A glutamate on a helix of cerato-platanin, a protein from Boletales fungi, places a negative charge amid the site considered here, which also takes in a short strand and several loops. The binder is an antibody Fv, with residues numbered sequentially along VH and VL. All structures and effects on binding are computed estimates that have not been tested by experiment.

Target sequence: MKFTTVFVALATFSLHAFALNGPVEVTYNTIYDNPDTPLSATACSNGDNGLQTKGFQTLGDLPTFPFVGGIPGLTWNSPYCGSCWQLSYTSGTTTNTVYVTAVDGAWSFNLSQEAMDTLTGGLAVEKGTVTAVATQVDPSVCGM

Starting design: VH: EVQLVQSGPELKKPGASVKVSCKASGYTFTDGTINWVRQAPGQGLEWMGWIMVGIGKPTYADDFKGRFVFSLDTSVSTAYLQISSLKAEDTAVYYCERGRRFENWGQGTLVTVSS VL: DIQVTQSPSSLSASVGDRVTITCITSTDVIGSRNWYQQKPGKVPKLLISGIFRLQPGVPSRFSGSGSGTDFTLTISSLQPEDVATYYCLQTFAGPATFGQGTKVEIK

Here is the predicted structure of the unmutated complex.
């Protein structure tokens, strides 16, 4: 009688954020241009992952302000609160790259107008919506 | 109207200390940051660092780690810059500034260090 | 650390001339890129934020442009009241770096 011991290798699952990496829609809202906009009015208010818990009170307190905005799927106390996103927009031969801090939920990457103008070369109002390439990066790149 | 009112000019000898005040009004003092900027005579603007007023957390530029200390008294809406062991090269105008856009400046405080 | 090089260090131009001041950064990642005017004995005044955004009350002859590592301030028609020193600012995630300044004079 032959006994075979089979070791089943358990795959270790690292808790990685599921990325919104790749092509994304970018819009703007001027509420994110206001340095006095309270974080208590955003999905990243209180809770263990909230930005008030980390000592930030308004958007103007954030290191990348006014490069801030909402991202898809972010809800109250999301682990995406304070996440850092590289956005690259290409028009013709010009590529602009910005880093934005996620502070809220939105249906798109919804930025300050200043951040979208910087990304698009001044075309936020004219375009209304653009497609950019998003890549999540380490929060320390946004000073988080 | 946002206003930042700084303390008057200081004349000091090398080795002394100075404390520059910056009194804020026209907004909720704890809801922002205060930057400090140095301008030596005839020279350009130089960012020294900032303090997050809500939690009292300072961040210093590399050249200003050591003798330069940012502090607060929130009961009187005032930020402070303290410079210890003053050197002649510390002679400058020191500005406080509110926010990330550097748009609301104090009037500046001249600190003169001479023997 | 982010390096910022501003040019020219000074310029002299006639009333009505087009003037261009340039800052070049050590990074192509775009953070806040601002322009300031400082007159002697005065505090700096913000003219342009985020490369392009003209501040309220700033005359329309001032404009900004830039991409990649470069950003510029343009005065389309120099006026006597524009005599000042101009500074760029590059910020990113906390640190801020001013350009060395450009002194603008009327010849």

The glutamate, target Glu114, initially forms hydrogen bonds with VL Ser49 and the backbone of VL Gly50. VL Val29 and Ile30 lie along the target strand from Asn96 to Tyr99, while VH mainly meets loops. This design is the first running best.

## Variant 1: VL positions 31 and 50

With VL G31A + G50D, predicted affinity is much lower. VL Gly31 originally grazes target Phe67, and the VL Gly50 backbone bonds to target Glu114. The variant cannot be placed reliably, so its contacts are unknown. Added side chains may crowd both positions, and the aspartate could also repel the glutamate.

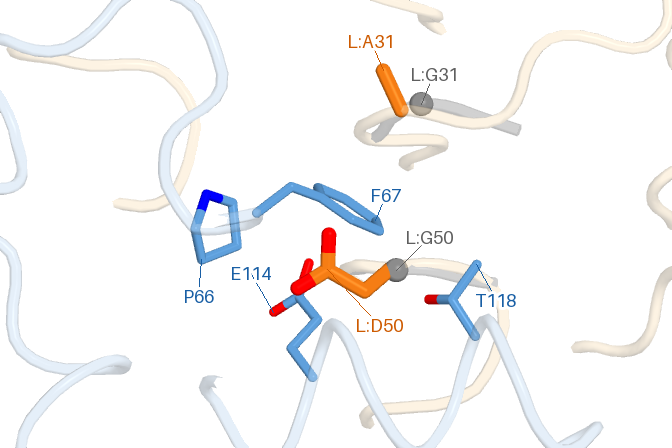
VL G31A + G50D laid onto the earlier pose, with old side chains in gray, new ones in orange, and target Pro66, Phe67, Glu114 and Thr118 in blue. Dashes in these pictures mark polar contacts in a single prediction; the description keeps to bonds found in a majority of the models.

## Variant 2: VH position 101 and VL position 50

VH R101H + VL G50R is expected to hurt binding badly. In the running best, VH Arg101 donates a hydrogen bond to the backbone of target Asp33, which the shorter histidine may not reach. Arginine at VL 50 complements target Glu114 in charge but may lack room. No dependable pose emerges to test either idea.

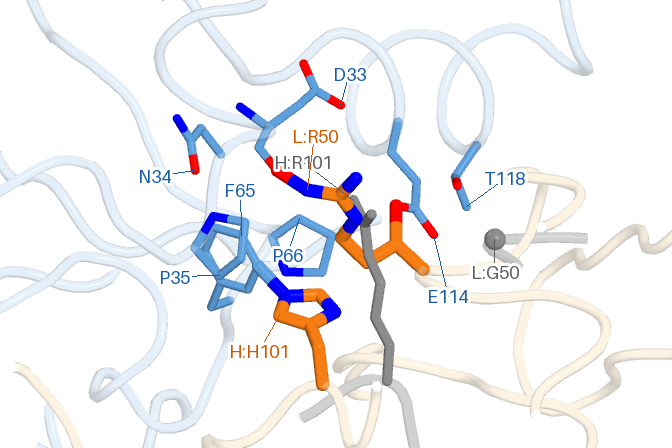
VH R101H + VL G50R with target Asp33, Phe65, Glu114 and Thr118.

## Variant 3: VH position 101 and VL position 52

Predicted binding is greatly reduced by VH R101Q + VL F52I. The pair replaces the arginine that bonds to target Asp33 and the ring that rests against target Asp117, Gly121 and Gly122. The new contacts are uncertain, but a branched isoleucine plausibly covers a glycine-rich surface less well than a flat ring.

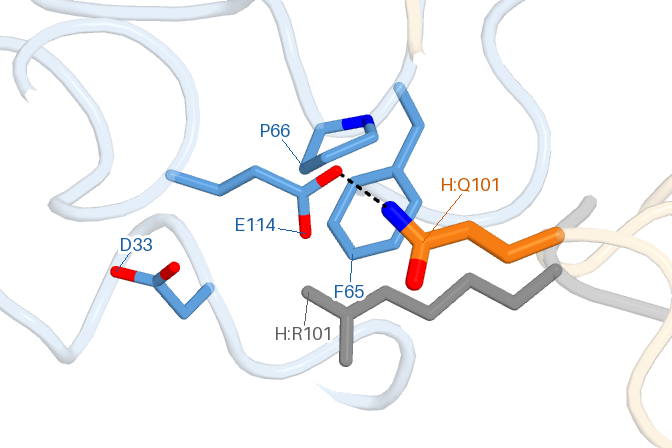
VH R101Q with target Asp33, Phe65, Pro66 and Glu114.

## Variant 4: VL positions 32 and 53

The VL S32N + R53A variant is predicted to bind more weakly. VL Ser32 lightly touches target Phe65, Pro66, Phe67 and Glu114, while VL Arg53 forms a salt bridge with target Asp33. Asparagine may be too large, and alanine cannot form the bridge, although the variant's placement is too uncertain to show what happens.

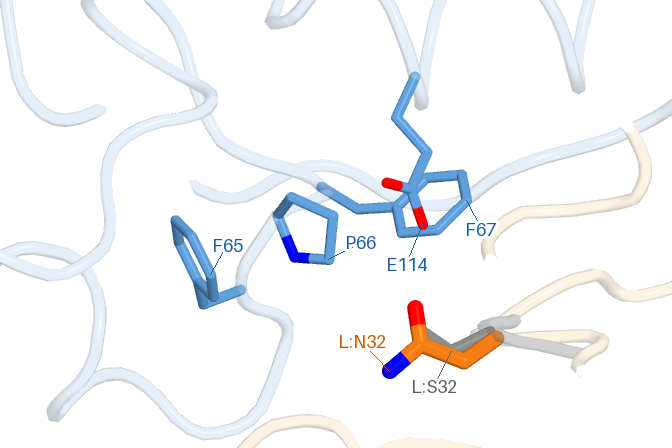
VL S32N with target Phe65, Pro66, Phe67 and Glu114.

## Variant 5: VL positions 29 and 93

VL V29T + A93K is predicted to be very harmful. Beforehand, VL Val29 packs against target Tyr99 and VL Ala93 against target Cys142. Both mutations bring polarity to nonpolar contacts, and lysine adds length. Either could be responsible, and the model settles on no clear arrangement.

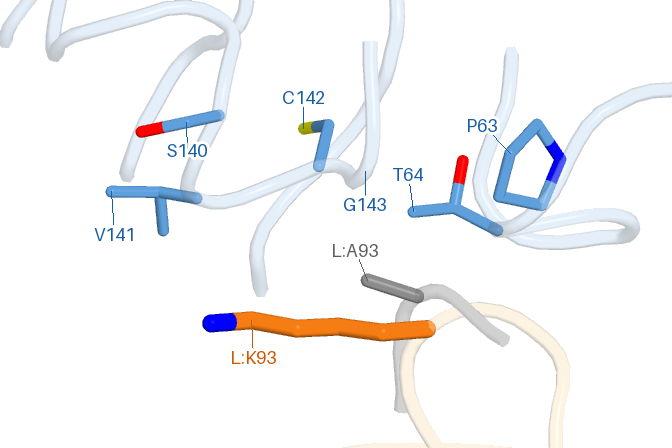
VL A93K with target Pro63, Thr64, Val141 and Cys142.

## Variant 6: VL position 32

VL S32Y alone gives much lower predicted affinity. The serine lies close to both target Glu114 and the target loop from Phe65 to Phe67. The tyrosine's contacts cannot be assigned, but this single mutation suggests that the space is too narrow for a ring.

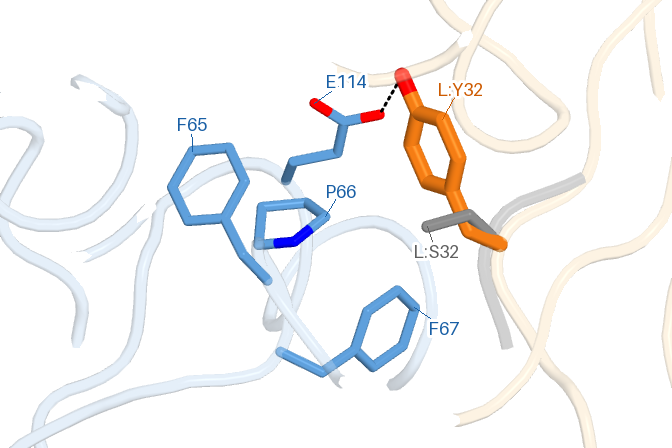
VL S32Y with target Phe65, Pro66, Phe67 and Glu114.

## Variant 7: VH position 31 and VL position 50

VH D31L + VL G50L sharply reduces predicted binding. VH Asp31 originally rests on target Thr58 and VL Gly50 bonds to target Glu114, whereas neither leucine can be located with confidence. Acidic, basic and nonpolar replacements of Gly50 have now all accompanied large losses. That points to a size limit, though each comes with a second mutation.

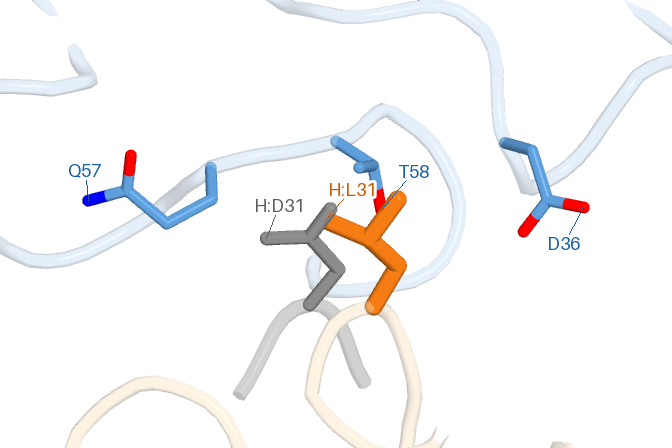
VH D31L with target Asp36, Gln57 and Thr58.

## Variant 8: VH position 31 and VL position 53

With VH D31S + VL R53K, predicted binding is improved, and the variant becomes the running best. VH Ser31 only brushes target Gln57, Thr58 and Asp61, but the backbone of neighboring VH Thr30 gains a hydrogen bond to Gln57. VL Lys53 makes no lasting contact, giving up the salt bridge to target Asp33, and VL Ser49 loses its bond to target Glu114.

These contacts do not readily explain the gain. Removing a negative charge near target Asp61 may help, but neither mutation is tested alone.

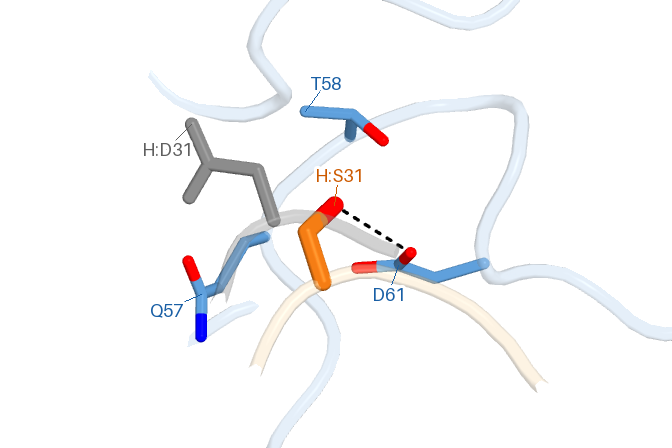
VH D31S with target Gln57, Thr58 and Asp61.

## Variant 9: VL position 92

Adding VL F92L is predicted to be helpful, and the mutation is carried forward. Leucine packs against target Tyr99, as phenylalanine does. Elsewhere, VL Val29 gains packing with target Thr97 and Val98, while VL Phe52 loses contact with target Asp117. The smaller side chain may let the first VL binding loop settle closer to the target strand.

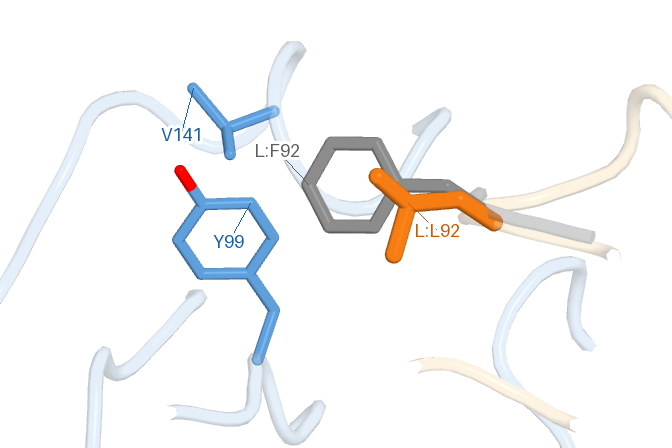
VL F92L with target Tyr99 and Val141.

## Variant 10: VH position 55 and VL position 95

The VH I55R + VL P95I variant is predicted to bind more tightly and becomes the running best. VH Arg55 keeps the isoleucine's packing against target Gly55 and adds a hydrogen bond to the backbone of target Lys54. A long hydrogen-bond donor suits such exposed backbone.

VL 95 has no stable target contact before or after, yet VL Ser32 gains a hydrogen bond to target Glu114. Replacing the proline could act indirectly, so the credit belongs to the pair.

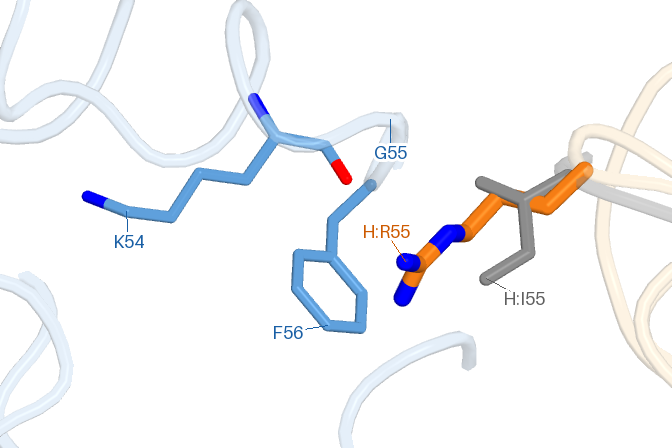
VH I55R with target Lys54, Gly55 and Phe56.

## Variant 11: VL positions 29 and 52

Predicted affinity is far lower with VL V29A + F52L. VL Val29 spans target Thr97, Val98 and Tyr99, but alanine reaches only Tyr99. VL Phe52, which in the running best again covers target Asp117 along with Gly121 and Gly122, gives way to a leucine that retains only Gly121.

The bond from VL Ser32 to target Glu114 is among the other losses. New backbone bonds from VL Gly50 to target Glu114 and Thr118 apparently cannot offset the thinner packing.

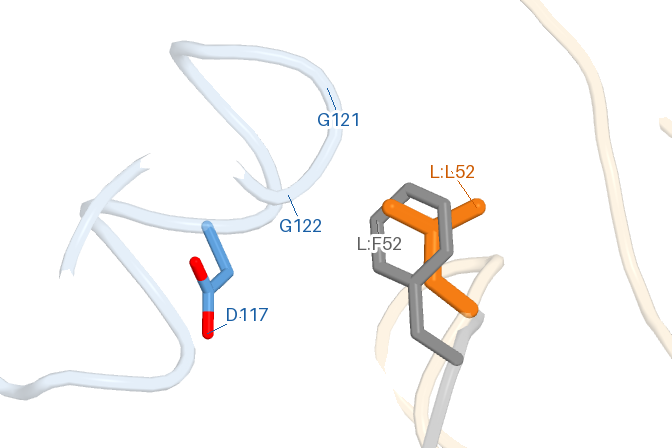
VL F52L with target Asp117, Gly121 and Gly122.

## Variant 12: VL position 51

VL I51L leaves predicted binding essentially unchanged and is not kept. Both isomers merely skim target Thr118, so the side chain's branching probably matters little here.

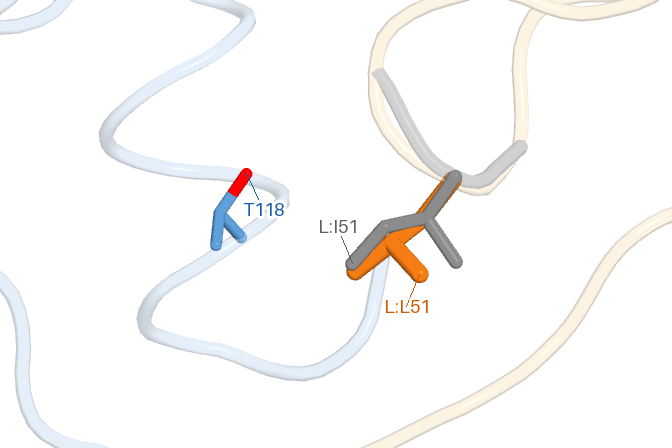
VL I51L with target Thr118.

## Variant 13: VL positions 31 and 32

VL G31L + S32N is expected to hurt considerably. Where VL Gly31 grazes target Phe67 and Thr118, leucine presses against Thr64 and Tyr99. VL Asn32 loses the serine's bond to target Glu114, and the whole binder shifts.

VH Arg100 gains a salt bridge to target Asp36 but loses its bond to the target Pro63 backbone, and VH Arg55 no longer packs against target Gly55. Extra bulk in this VL loop seems to displace the wider interface, consistent with the earlier variants at these positions.

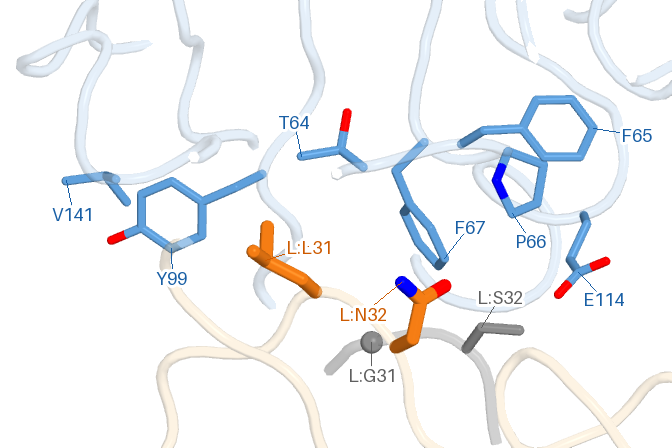
VL G31L + S32N with target Thr64, Phe65, Phe67, Tyr99 and Glu114.

## Variant 14: VL position 52

VL F52D is predicted to be harmful, so the running best stands. The ring's packing against target Asp117, Gly121 and Gly122 disappears, and aspartate finds no steady partner. Elsewhere, VH Arg100 trades packing with target Phe65 for Pro35, and VL Ala93 leaves target Cys142. The aspartate is probably too small to cover the patch and may be repelled by Asp117.

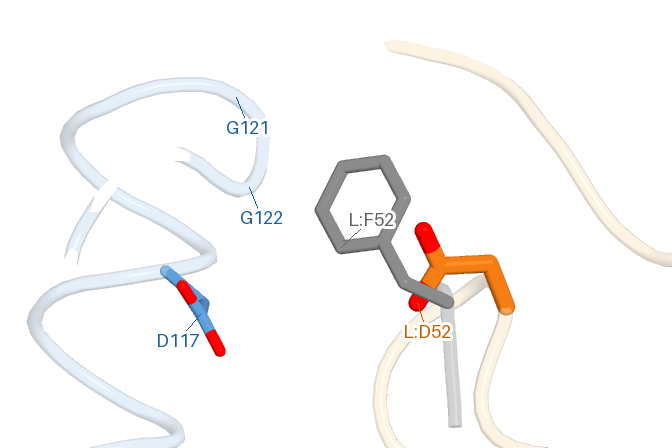
VL F52D with target Asp117, Gly121 and Gly122.

## The resulting design

The best design overall is variant 10, which carries VH D31S + I55R and VL R53K + F92L + P95I. Its predicted affinity is much higher than that of the starting design, and its interface is modeled with confidence.

Final design: VH: EVQLVQSGPELKKPGASVKVSCKASGYTFTSGTINWVRQAPGQGLEWMGWIMVGRGKPTYADDFKGRFVFSLDTSVSTAYLQISSLKAEDTAVYYCERGRRFENWGQGTLVTVSS VL: DIQVTQSPSSLSASVGDRVTITCITSTDVIGSRNWYQQKPGKVPKLLISGIFKLQPGVPSRFSGSGSGTDFTLTISSLQPEDVATYYCLQTLAGIATFGQGTKVEIK

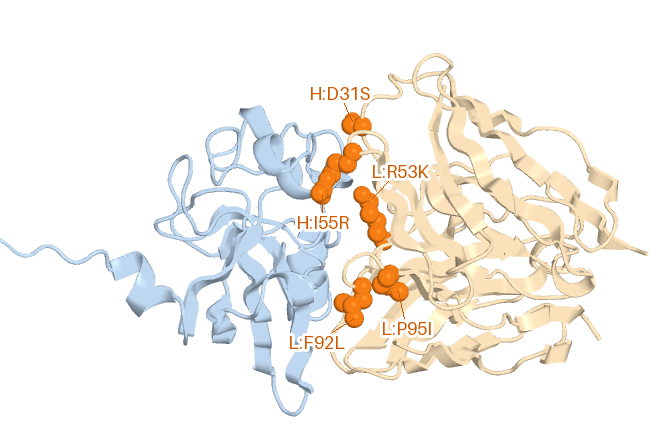
The final complex, with the target in pale blue, the binder in pale orange and side chains that differ from the start as orange spheres.

The predictions favor nonpolar packing along the target strand, supplied by VL Val29 and Ile30, with Ile30 also pairing its backbone with target Thr97. They prefer leucine to phenylalanine at VL 92, a flat aromatic ring at VL 52 over target Gly121 and Gly122, and probably a small residue at VL 93 against target Cys142.

Around target Glu114, the favored design offers a hydrogen bond from VL Ser32 and a salt bridge from VH Arg101. Other arginines engage the target's loops and their edges: VH Arg55 bonds to the backbone at Lys54, VH Arg100 to the backbone at Gly60, Leu62 and Pro63, and VH Arg98 pairs with Asp36. A small, neutral residue appears to suit VH 31.

The predictions argue against bulk at VL 32 and an acid at VL 52. On the weaker evidence of paired mutations, they also discourage replacing the glycines at VL 31 and 50, shortening VH Arg101, or making VL 29 smaller or more polar.